Client: My target is the GST N-terminal domain of probable glutathione S-transferase MSR-1 from Nicotiana plumbaginifolia, and my design is an 85-residue minibinder.

Target sequence: NNVVLLDFSGSSFGMRLRIALALKGIKYEAKEENLSDKSPLLLEMNPVHKKIPILIHNGKPICESLNILEYIDEVWHEKC

Starting binder sequence: GPSADDVIRLAQTLRDKAKVMIEKYKNDYSKKALVDDAYHIEYDLERLISTLKNGHVPSANLAAFDRILQDDAAKSEVFIFIRNQ

This is the structural model for those sequences.
């Protein structure tokens, strides 16, 4: 299981996602994005909107904050 | 490592700061984005506090929550704004 979160540390939605992942006990790699200089990974994973946050689960990008929260609850529902 | 009580106290402190900021600026249109963010932060911290008080959080998660709360208190636009007032 490989979980990567593309976000930036000042984001209020990022805080929601970090709390949700931690409540589920999910180990993830946080990658800090610069909103002024979007990384190649961000552009690859969300080419349409080119926005964060993005949760990458085993290479699959889940975009949009509320979608990500629903995904976390659905995939790891038994963990809290 | 941090105890559940340590994390609860920090979360309560941050939640209360967000509540005070919301009350002060909720009718100030120039601050609408920050106030909206503060509402979300308040809601998330209430959830975290409730979860911690129910005692279902592994000790490894306590350290993660402490790091999240400390980092967001230092770096979040909402808390930077609060600190500069």
């Amino acid at each position: 299981n490989n979980v990567v979160l593309l976000d930036f540390s000042g984001s209020s939605f990022g805080m929601r996602l970090r709390i949700a992942l931690a409540l589920k006990g999910i180990k993830y790699e946080a990658k800090e994005e610069n909103l002024s200089d979007k990384s190649p990974l961000l552009l690859e994973m969300n080419p349409v909107h080119k926005k964060i946050p993005i949760l990458i689960h085993n290479g699959k990008p889940i975009c949009e904050s509320l979608n990500i929260l629903e995904y976390i609850d659905e995939v790891w529902h038994e963990k809290c | 490592g941090p105890s559940a009580d340590d994390v609860i106290r920090l979360a309560q402190t941050l939640r209360d700061k967000a509540k005070v900021m919301i009350e002060k600026y909720k009718n100030d249109y120039s601050k609408k984005a920050l106030v909206d963010d503060a509402y979300h932060i308040e809601y998330d911290l209430e959830r975290l506090i409730s979860t911690l008080k129910n005692g279902h959080v592994p000790s490894a998660n306590l350290a993660a929550f402490d790091r999240i709360l400390q980092d967001d208190a230092a770096k979040s636009e909402v808390f930077i704004f609060i600190r500069n007032q």

What does the site look like?

Consultant: On the target, a loop from Phe8 to Ser11 leads into a helix running from Ser12 to Lys24. That helix offers hydrophobic Met15, Ile19, Ala22 and Leu23 alongside positively charged Arg16 and Arg18. Every structure and effect we discuss is computed, and none rests on a binding measurement.

In the starting binder's second helix, Asp37 meets target Ser12, His40 and Asp44 meet Arg16, Ile41 and Leu45 cover Met15, and Thr51 reaches Leu23. In its third helix, Phe65 lies against target Ala22 and Leu23, Ile68 against Arg18, and Asp72 against Met15. Binder Asp44 and Asp72 form salt bridges with target Arg16 and Arg18, respectively.

Client: Let's compare each candidate with the baseline, meaning the best binder so far. What does the mutation p.Val57Ile do?

Consultant: Predicted affinity is essentially unchanged. Position 57 lies in a binder loop, where neither valine nor the slightly larger isoleucine keeps in contact with the target. Val57 stays.

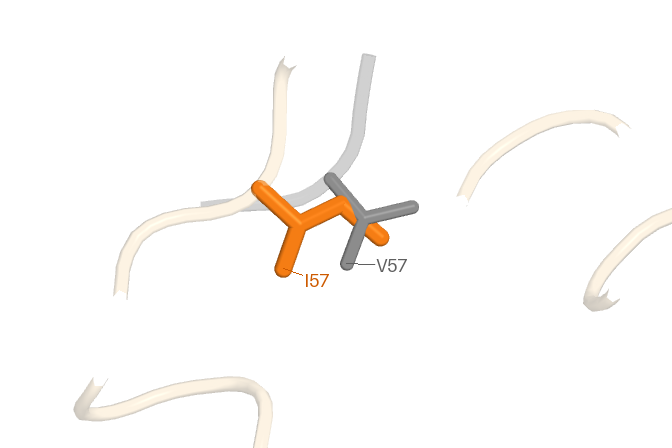
Close-up of p.Val57Ile, with the old side chain gray and the new one orange; target residues, otherwise blue, are too distant to appear. In every panel, a dashed line is a polar contact in that particular model; the discussion ignores those that don't recur across predictions.

Client: What about p.Asp44Tyr?

Consultant: Predicted affinity is lower. The aspartate in the second helix rests against target Arg16 and pairs with its charge, whereas the tyrosine candidate cannot be placed reliably. Trading that salt bridge for a bulky neutral ring is a likely cause.

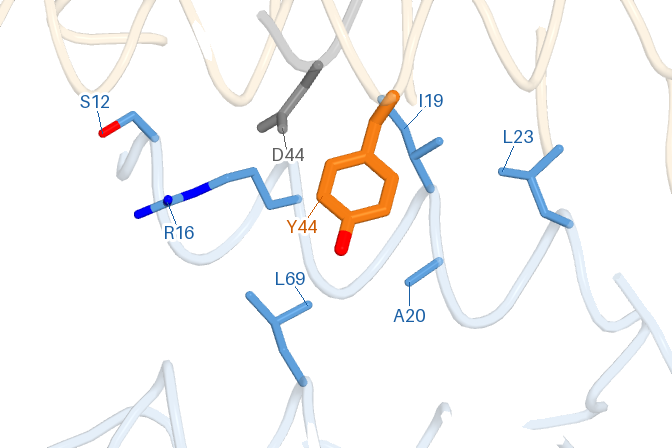
The mutation p.Asp44Tyr with nearby target residues, including Ser12, Arg16 and Ile19.

Client: And p.Asn61Tyr, in the third helix?

Consultant: This also lowers predicted affinity. Asparagine only grazes target Ala22 and Gly25, and with tyrosine the binding arrangement becomes uncertain. There may be little room for a ring where the target helix ends.

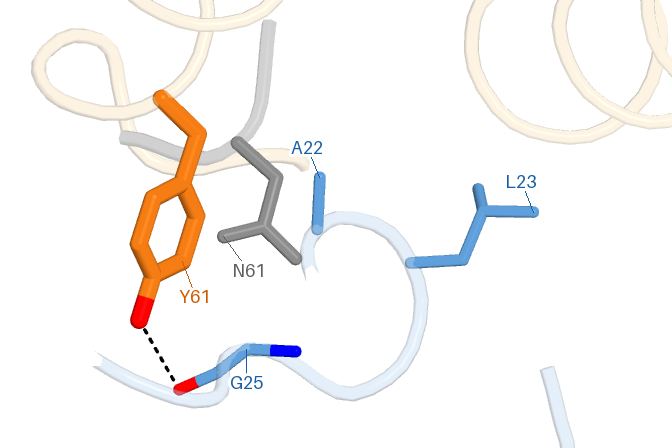
The mutation p.Asn61Tyr beside target Ala22, Leu23 and Gly25.

Client: How does p.Ile41Leu fare?

Consultant: It leaves predicted affinity about level. Leucine takes over isoleucine's packing against target Met15, although binder Leu45, a turn further along the second helix, loses its own contact with that methionine. The baseline stands.

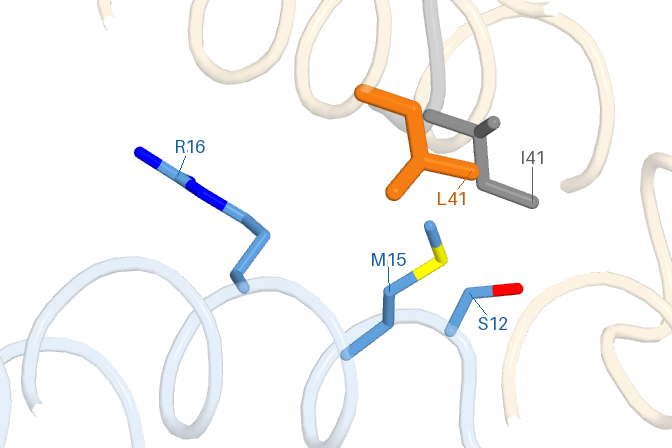
The mutation p.Ile41Leu with target Ser12, Met15 and Arg16.

Client: What happens with p.Asp37Glu, in the same helix?

Consultant: Predicted affinity hardly moves. Aspartate sits against target Ser12, while the longer glutamate only brushes it. Binder Ile68 picks up target Ile19, but binder Ile41 lets go of Met15, so the shifts may cancel. Asp37 remains.

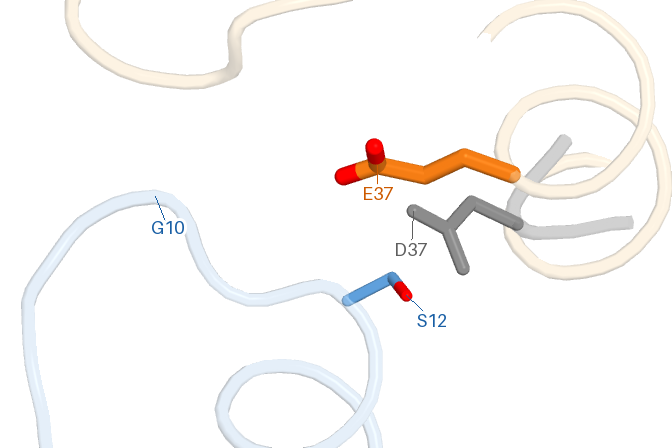
The mutation p.Asp37Glu near target Gly10 and Ser12.

Client: And p.Ile41Glu?

Consultant: Predicted affinity is much higher, and this becomes the baseline. Isoleucine packs against target Met15, yet glutamate only skims Ser12 and Met15, so its own contacts do not explain the gain.

Elsewhere, binder Leu48 gains target Ile19, and binder Ile68 gains Met15 and Ile19. The binder gives up Asp37's contact with target Ser12, Thr51's with Leu23, and Asp72's salt bridge to Arg18. Since leucine at position 41 makes little difference, charge or polarity may be what matters. Glutamate could complement this arginine-bearing helix, or let the binder settle more snugly around target Ile19.

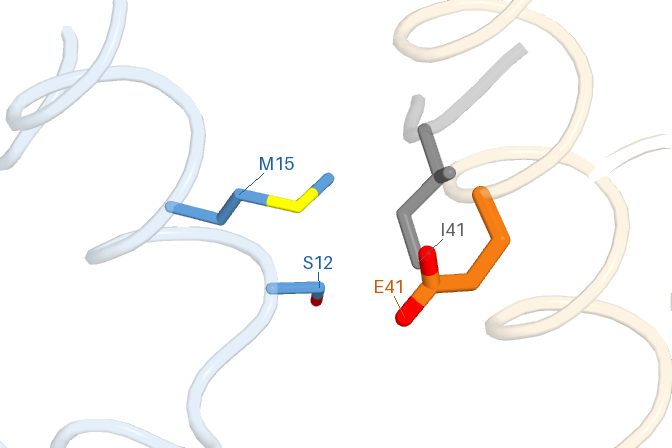
The mutation p.Ile41Glu beside target Ser12 and Met15.

Client: With Glu41 in place, what does p.Ser76Ala do?

Consultant: It gives much lower predicted affinity. The serine, in a binder loop, lightly touches target Gly10, and the alanine candidate has no dependable placement. So faint a contact hardly explains the drop, though the hydroxyl might help shape the loop.

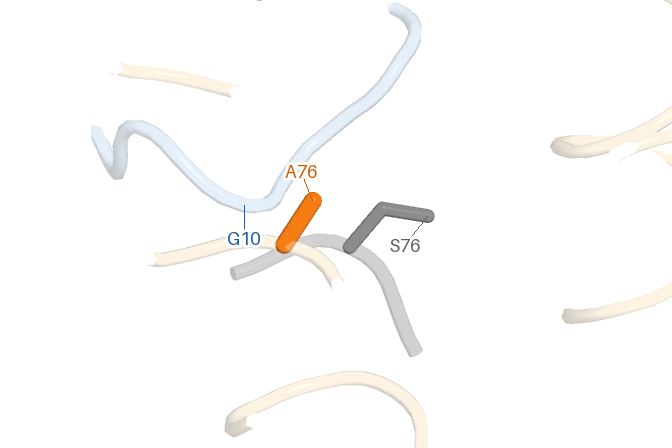
The mutation p.Ser76Ala next to target Gly10.

Client: What about p.Ile68Trp?

Consultant: Predicted affinity is far lower. From the third helix, isoleucine nestles among target Met15, Arg18 and Ile19. No convincing complex emerges with tryptophan, whose double ring is probably too large for this central spot.

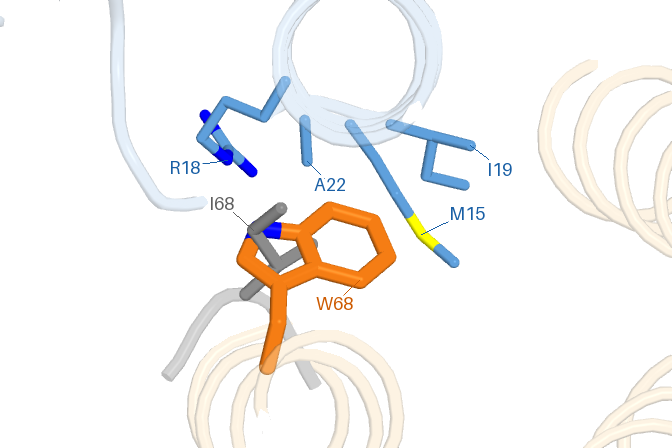
The mutation p.Ile68Trp among target Met15, Arg18, Ile19 and Ala22.

Client: And p.Ile68Leu?

Consultant: Here too, predicted affinity is much lower. Isoleucine's fit against target Met15, Arg18 and Ile19 gives way to an uncertain arrangement. Leucine is the same size but branches further from the backbone, which suggests that shape matters here as well as bulk.

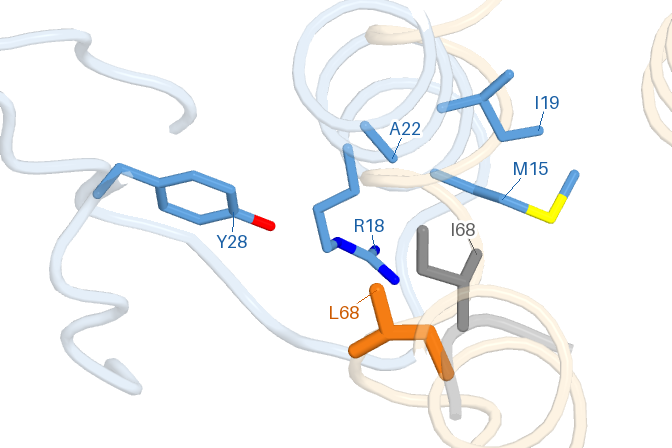
The p.Ile68Leu candidate laid onto the baseline's pose, with target Met15, Arg18, Ile19, Ala22 and Tyr28.

Client: How does p.Phe65Leu compare?

Consultant: Predicted affinity is higher, so Leu65 joins Glu41 in the baseline. Both phenylalanine and leucine reach from the third helix to target Ile19, Ala22 and Leu23. The differences lie around them: binder Leu48 and Thr51 now pack against target Leu23, and binder Asn61 moves its hydrogen bond from the backbone of target Ala22 to that of Leu23.

Target Ser9 loses its packing with binder Asp71 and its hydrogen bond with binder Lys75. The smaller side chain plausibly keeps the hydrophobic patch covered while letting its neighbors close in.

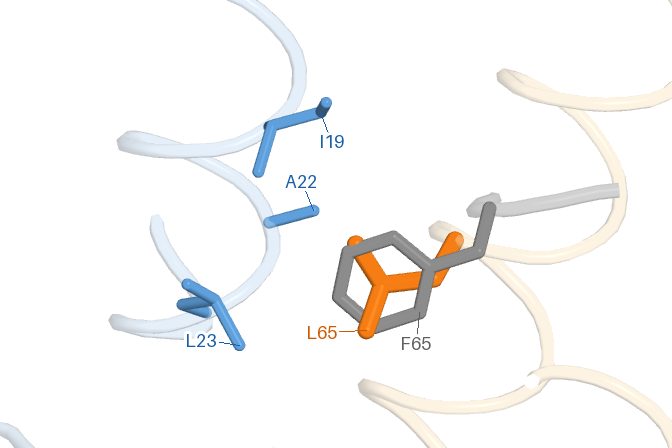
The mutation p.Phe65Leu against target Ile19, Ala22 and Leu23.

Client: What does p.Lys75Tyr do?

Consultant: There is no appreciable change in predicted affinity. At the end of the third helix, either side chain makes only glancing contact with target Ser9 and Gly10, so the ring seems to find nothing extra to hold. Lys75 stays.

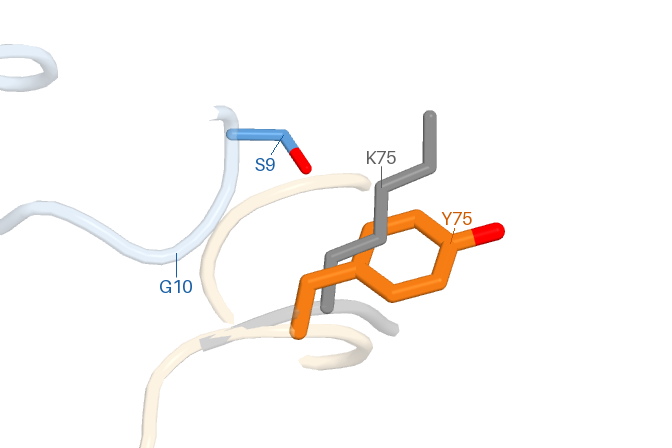
The mutation p.Lys75Tyr near target Ser9 and Gly10.

Client: And p.Leu14Glu, in the binder's first helix?

Consultant: That candidate has much lower predicted affinity. The leucine has no lasting contact with the target, yet with glutamate the complex cannot be modelled confidently. Interface contacts offer no explanation. Perhaps a charge here disrupts the hydrophobic packing that holds the binder's helices together.

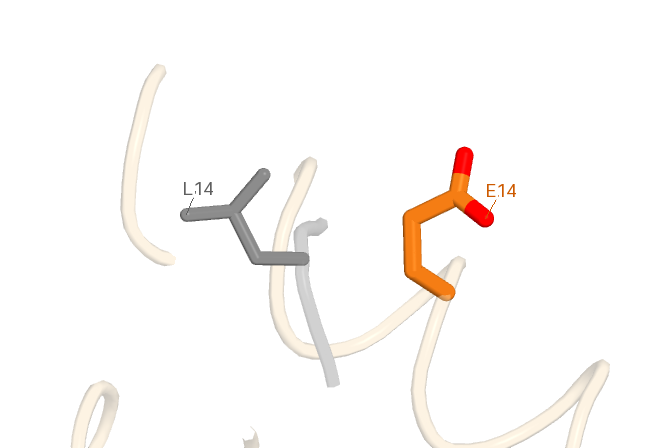
The p.Leu14Glu candidate laid onto the baseline's pose, with no target residue close enough to draw.

Client: What about p.Ala64Trp?

Consultant: Predicted affinity comes out far lower. This alanine in the third helix just reaches target Ala22, and tryptophan leaves the binder without a well-defined position. A broad, rigid ring may crowd the target helix.

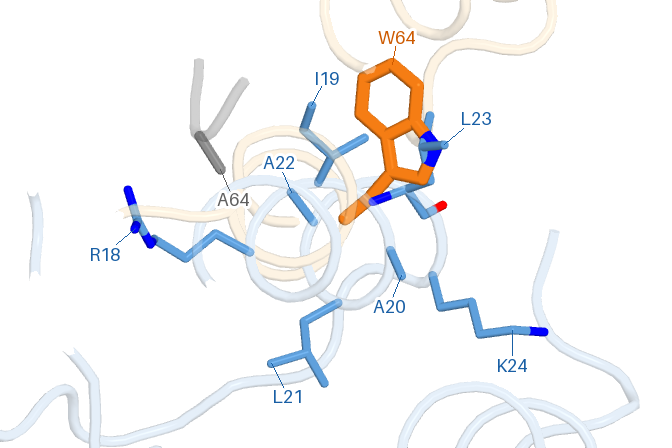
The p.Ala64Trp candidate laid onto the baseline's pose, with target Arg18 through Lys24.

Client: How about p.Leu65Ile?

Consultant: Predicted affinity is about the same. Leucine spans target Ile19, Ala22 and Leu23, while isoleucine keeps only Leu23. Binder Glu41 gains packing against target Ser12, which may compensate. The baseline keeps Leu65.

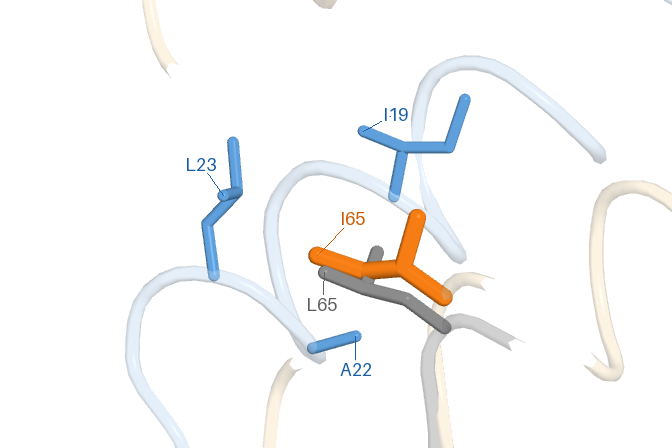
The mutation p.Leu65Ile beside target Ile19, Ala22 and Leu23.

Client: And p.Leu65Tyr?

Consultant: This sharply lowers predicted affinity. Leucine covers target Ile19, Ala22 and Leu23, but tyrosine yields no trustworthy fit. Taken with phenylalanine and isoleucine, it suggests that a ring suits this patch less well than a compact aliphatic group, and that adding a polar hydroxyl costs more still.

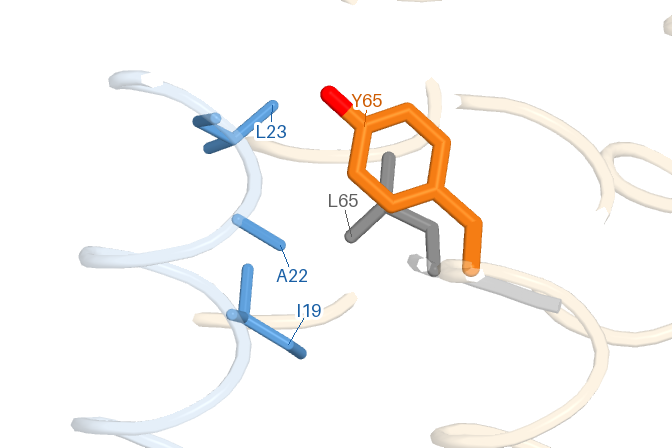
The mutation p.Leu65Tyr with target Ile19, Ala22 and Leu23.

Client: What happens with p.Ile68Met?

Consultant: Predicted affinity is lower. Methionine lies against target Arg18 and Ile19, as isoleucine does in the current baseline. Binder Asp37 gains target Ser12, binder Glu77 gains Phe8, and binder Asp72 recovers its salt bridge to Arg18. However, binder His40 loses target Phe13, and binder Leu65 loses Ile19.

Those losses may outweigh the gains. As with leucine and tryptophan, the replacement lacks isoleucine's compact branch next to the backbone, which may help seat the helix. Ile68 stays.

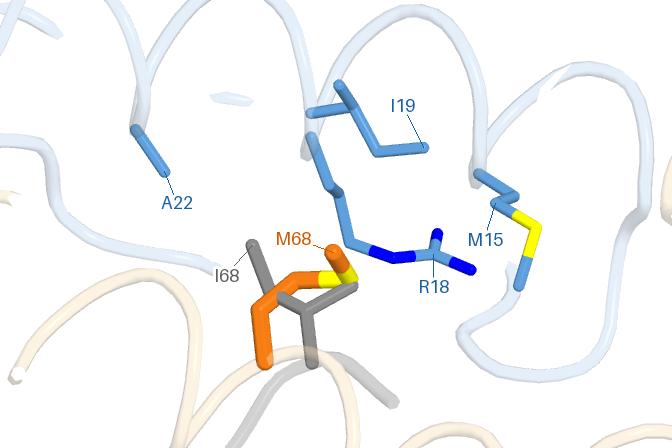
The mutation p.Ile68Met among target Met15, Arg18, Ile19 and Ala22.

Client: How does p.Ala64Lys fare?

Consultant: Predicted affinity holds roughly steady. Alanine grazes target Ala22, and lysine brushes both Ala22 and Ile26. Unlike tryptophan, its flexible chain can presumably bend away toward solvent. Ala64 is retained.

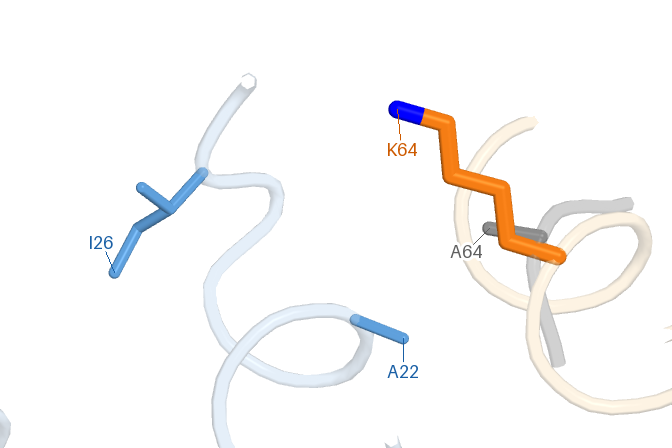
The mutation p.Ala64Lys near target Ala22 and Ile26.

Client: And p.Asp72Val?

Consultant: It gives higher predicted affinity and enters the baseline. Both residues pack from the third helix against target Met15. The aspartate already lacks its salt bridge to target Arg18 in the preceding baseline, so removing the charge probably costs little, and valine is a more natural partner for methionine.

Binder Asp37 and Glu41 also gain packing against target Ser12, with Asp37 adding a hydrogen bond to it, and these contacts may contribute.

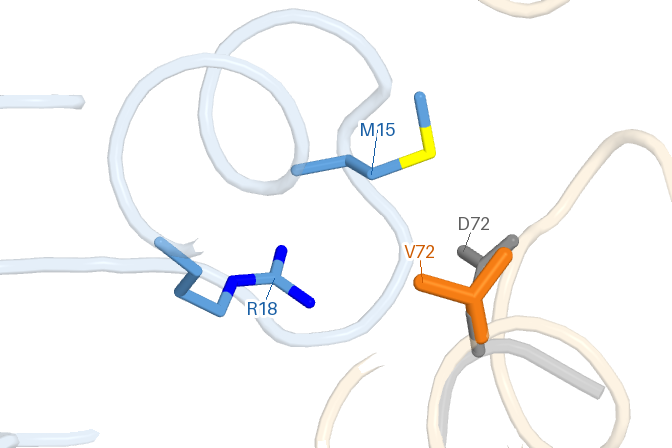
The mutation p.Asp72Val beside target Met15 and Arg18.

Client: Which candidate ranks best overall?

Consultant: The one carrying p.Ile41Glu, p.Phe65Leu and p.Asp72Val. Its predicted affinity is much higher than the starting binder's, and its interface is modelled with confidence.

Final binder sequence: GPSADDVIRLAQTLRDKAKVMIEKYKNDYSKKALVDDAYHEEYDLERLISTLKNGHVPSANLAALDRILQDVAAKSEVFIFIRNQ

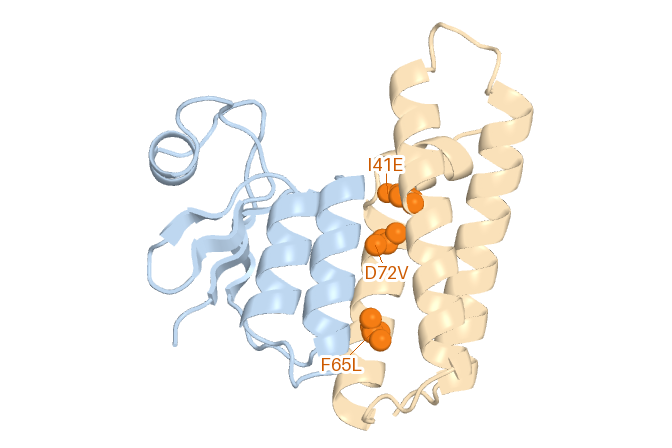
The whole final complex, with the target pale blue, the binder pale orange and side chains that differ from the start as orange spheres.

Client: So what does this target want from a binder?

Consultant: The predictions favor compact aliphatic side chains along the target helix: binder Leu45 and Val72 on target Met15, Leu48 on Ile19 and Leu23, Ile68 on Arg18 and Ile19, and Leu65 across Ile19, Ala22 and Leu23. Position 68 prefers isoleucine to every alternative tried, while 65 accepts leucine or isoleucine.

Around that core, they favor acidic and polar residues, especially binder Glu41 beside target Ser12 and Met15, and Asp44 paired with target Arg16. Binder Asp37 and Asn61 supply hydrogen bonds to target Ser12 and the Leu23 backbone. At the target loop, binder Lys75 meets Ser9, while binder Glu77 lies against Phe8 and Gly10, sharing a backbone hydrogen bond with the latter.

The predictions argue against tyrosine at binder positions 44, 61 and 65, and tryptophan at 64 and 68. They also favor keeping binder Leu14 and Ser76, which may support the binder's shape despite having little or no contact with the target.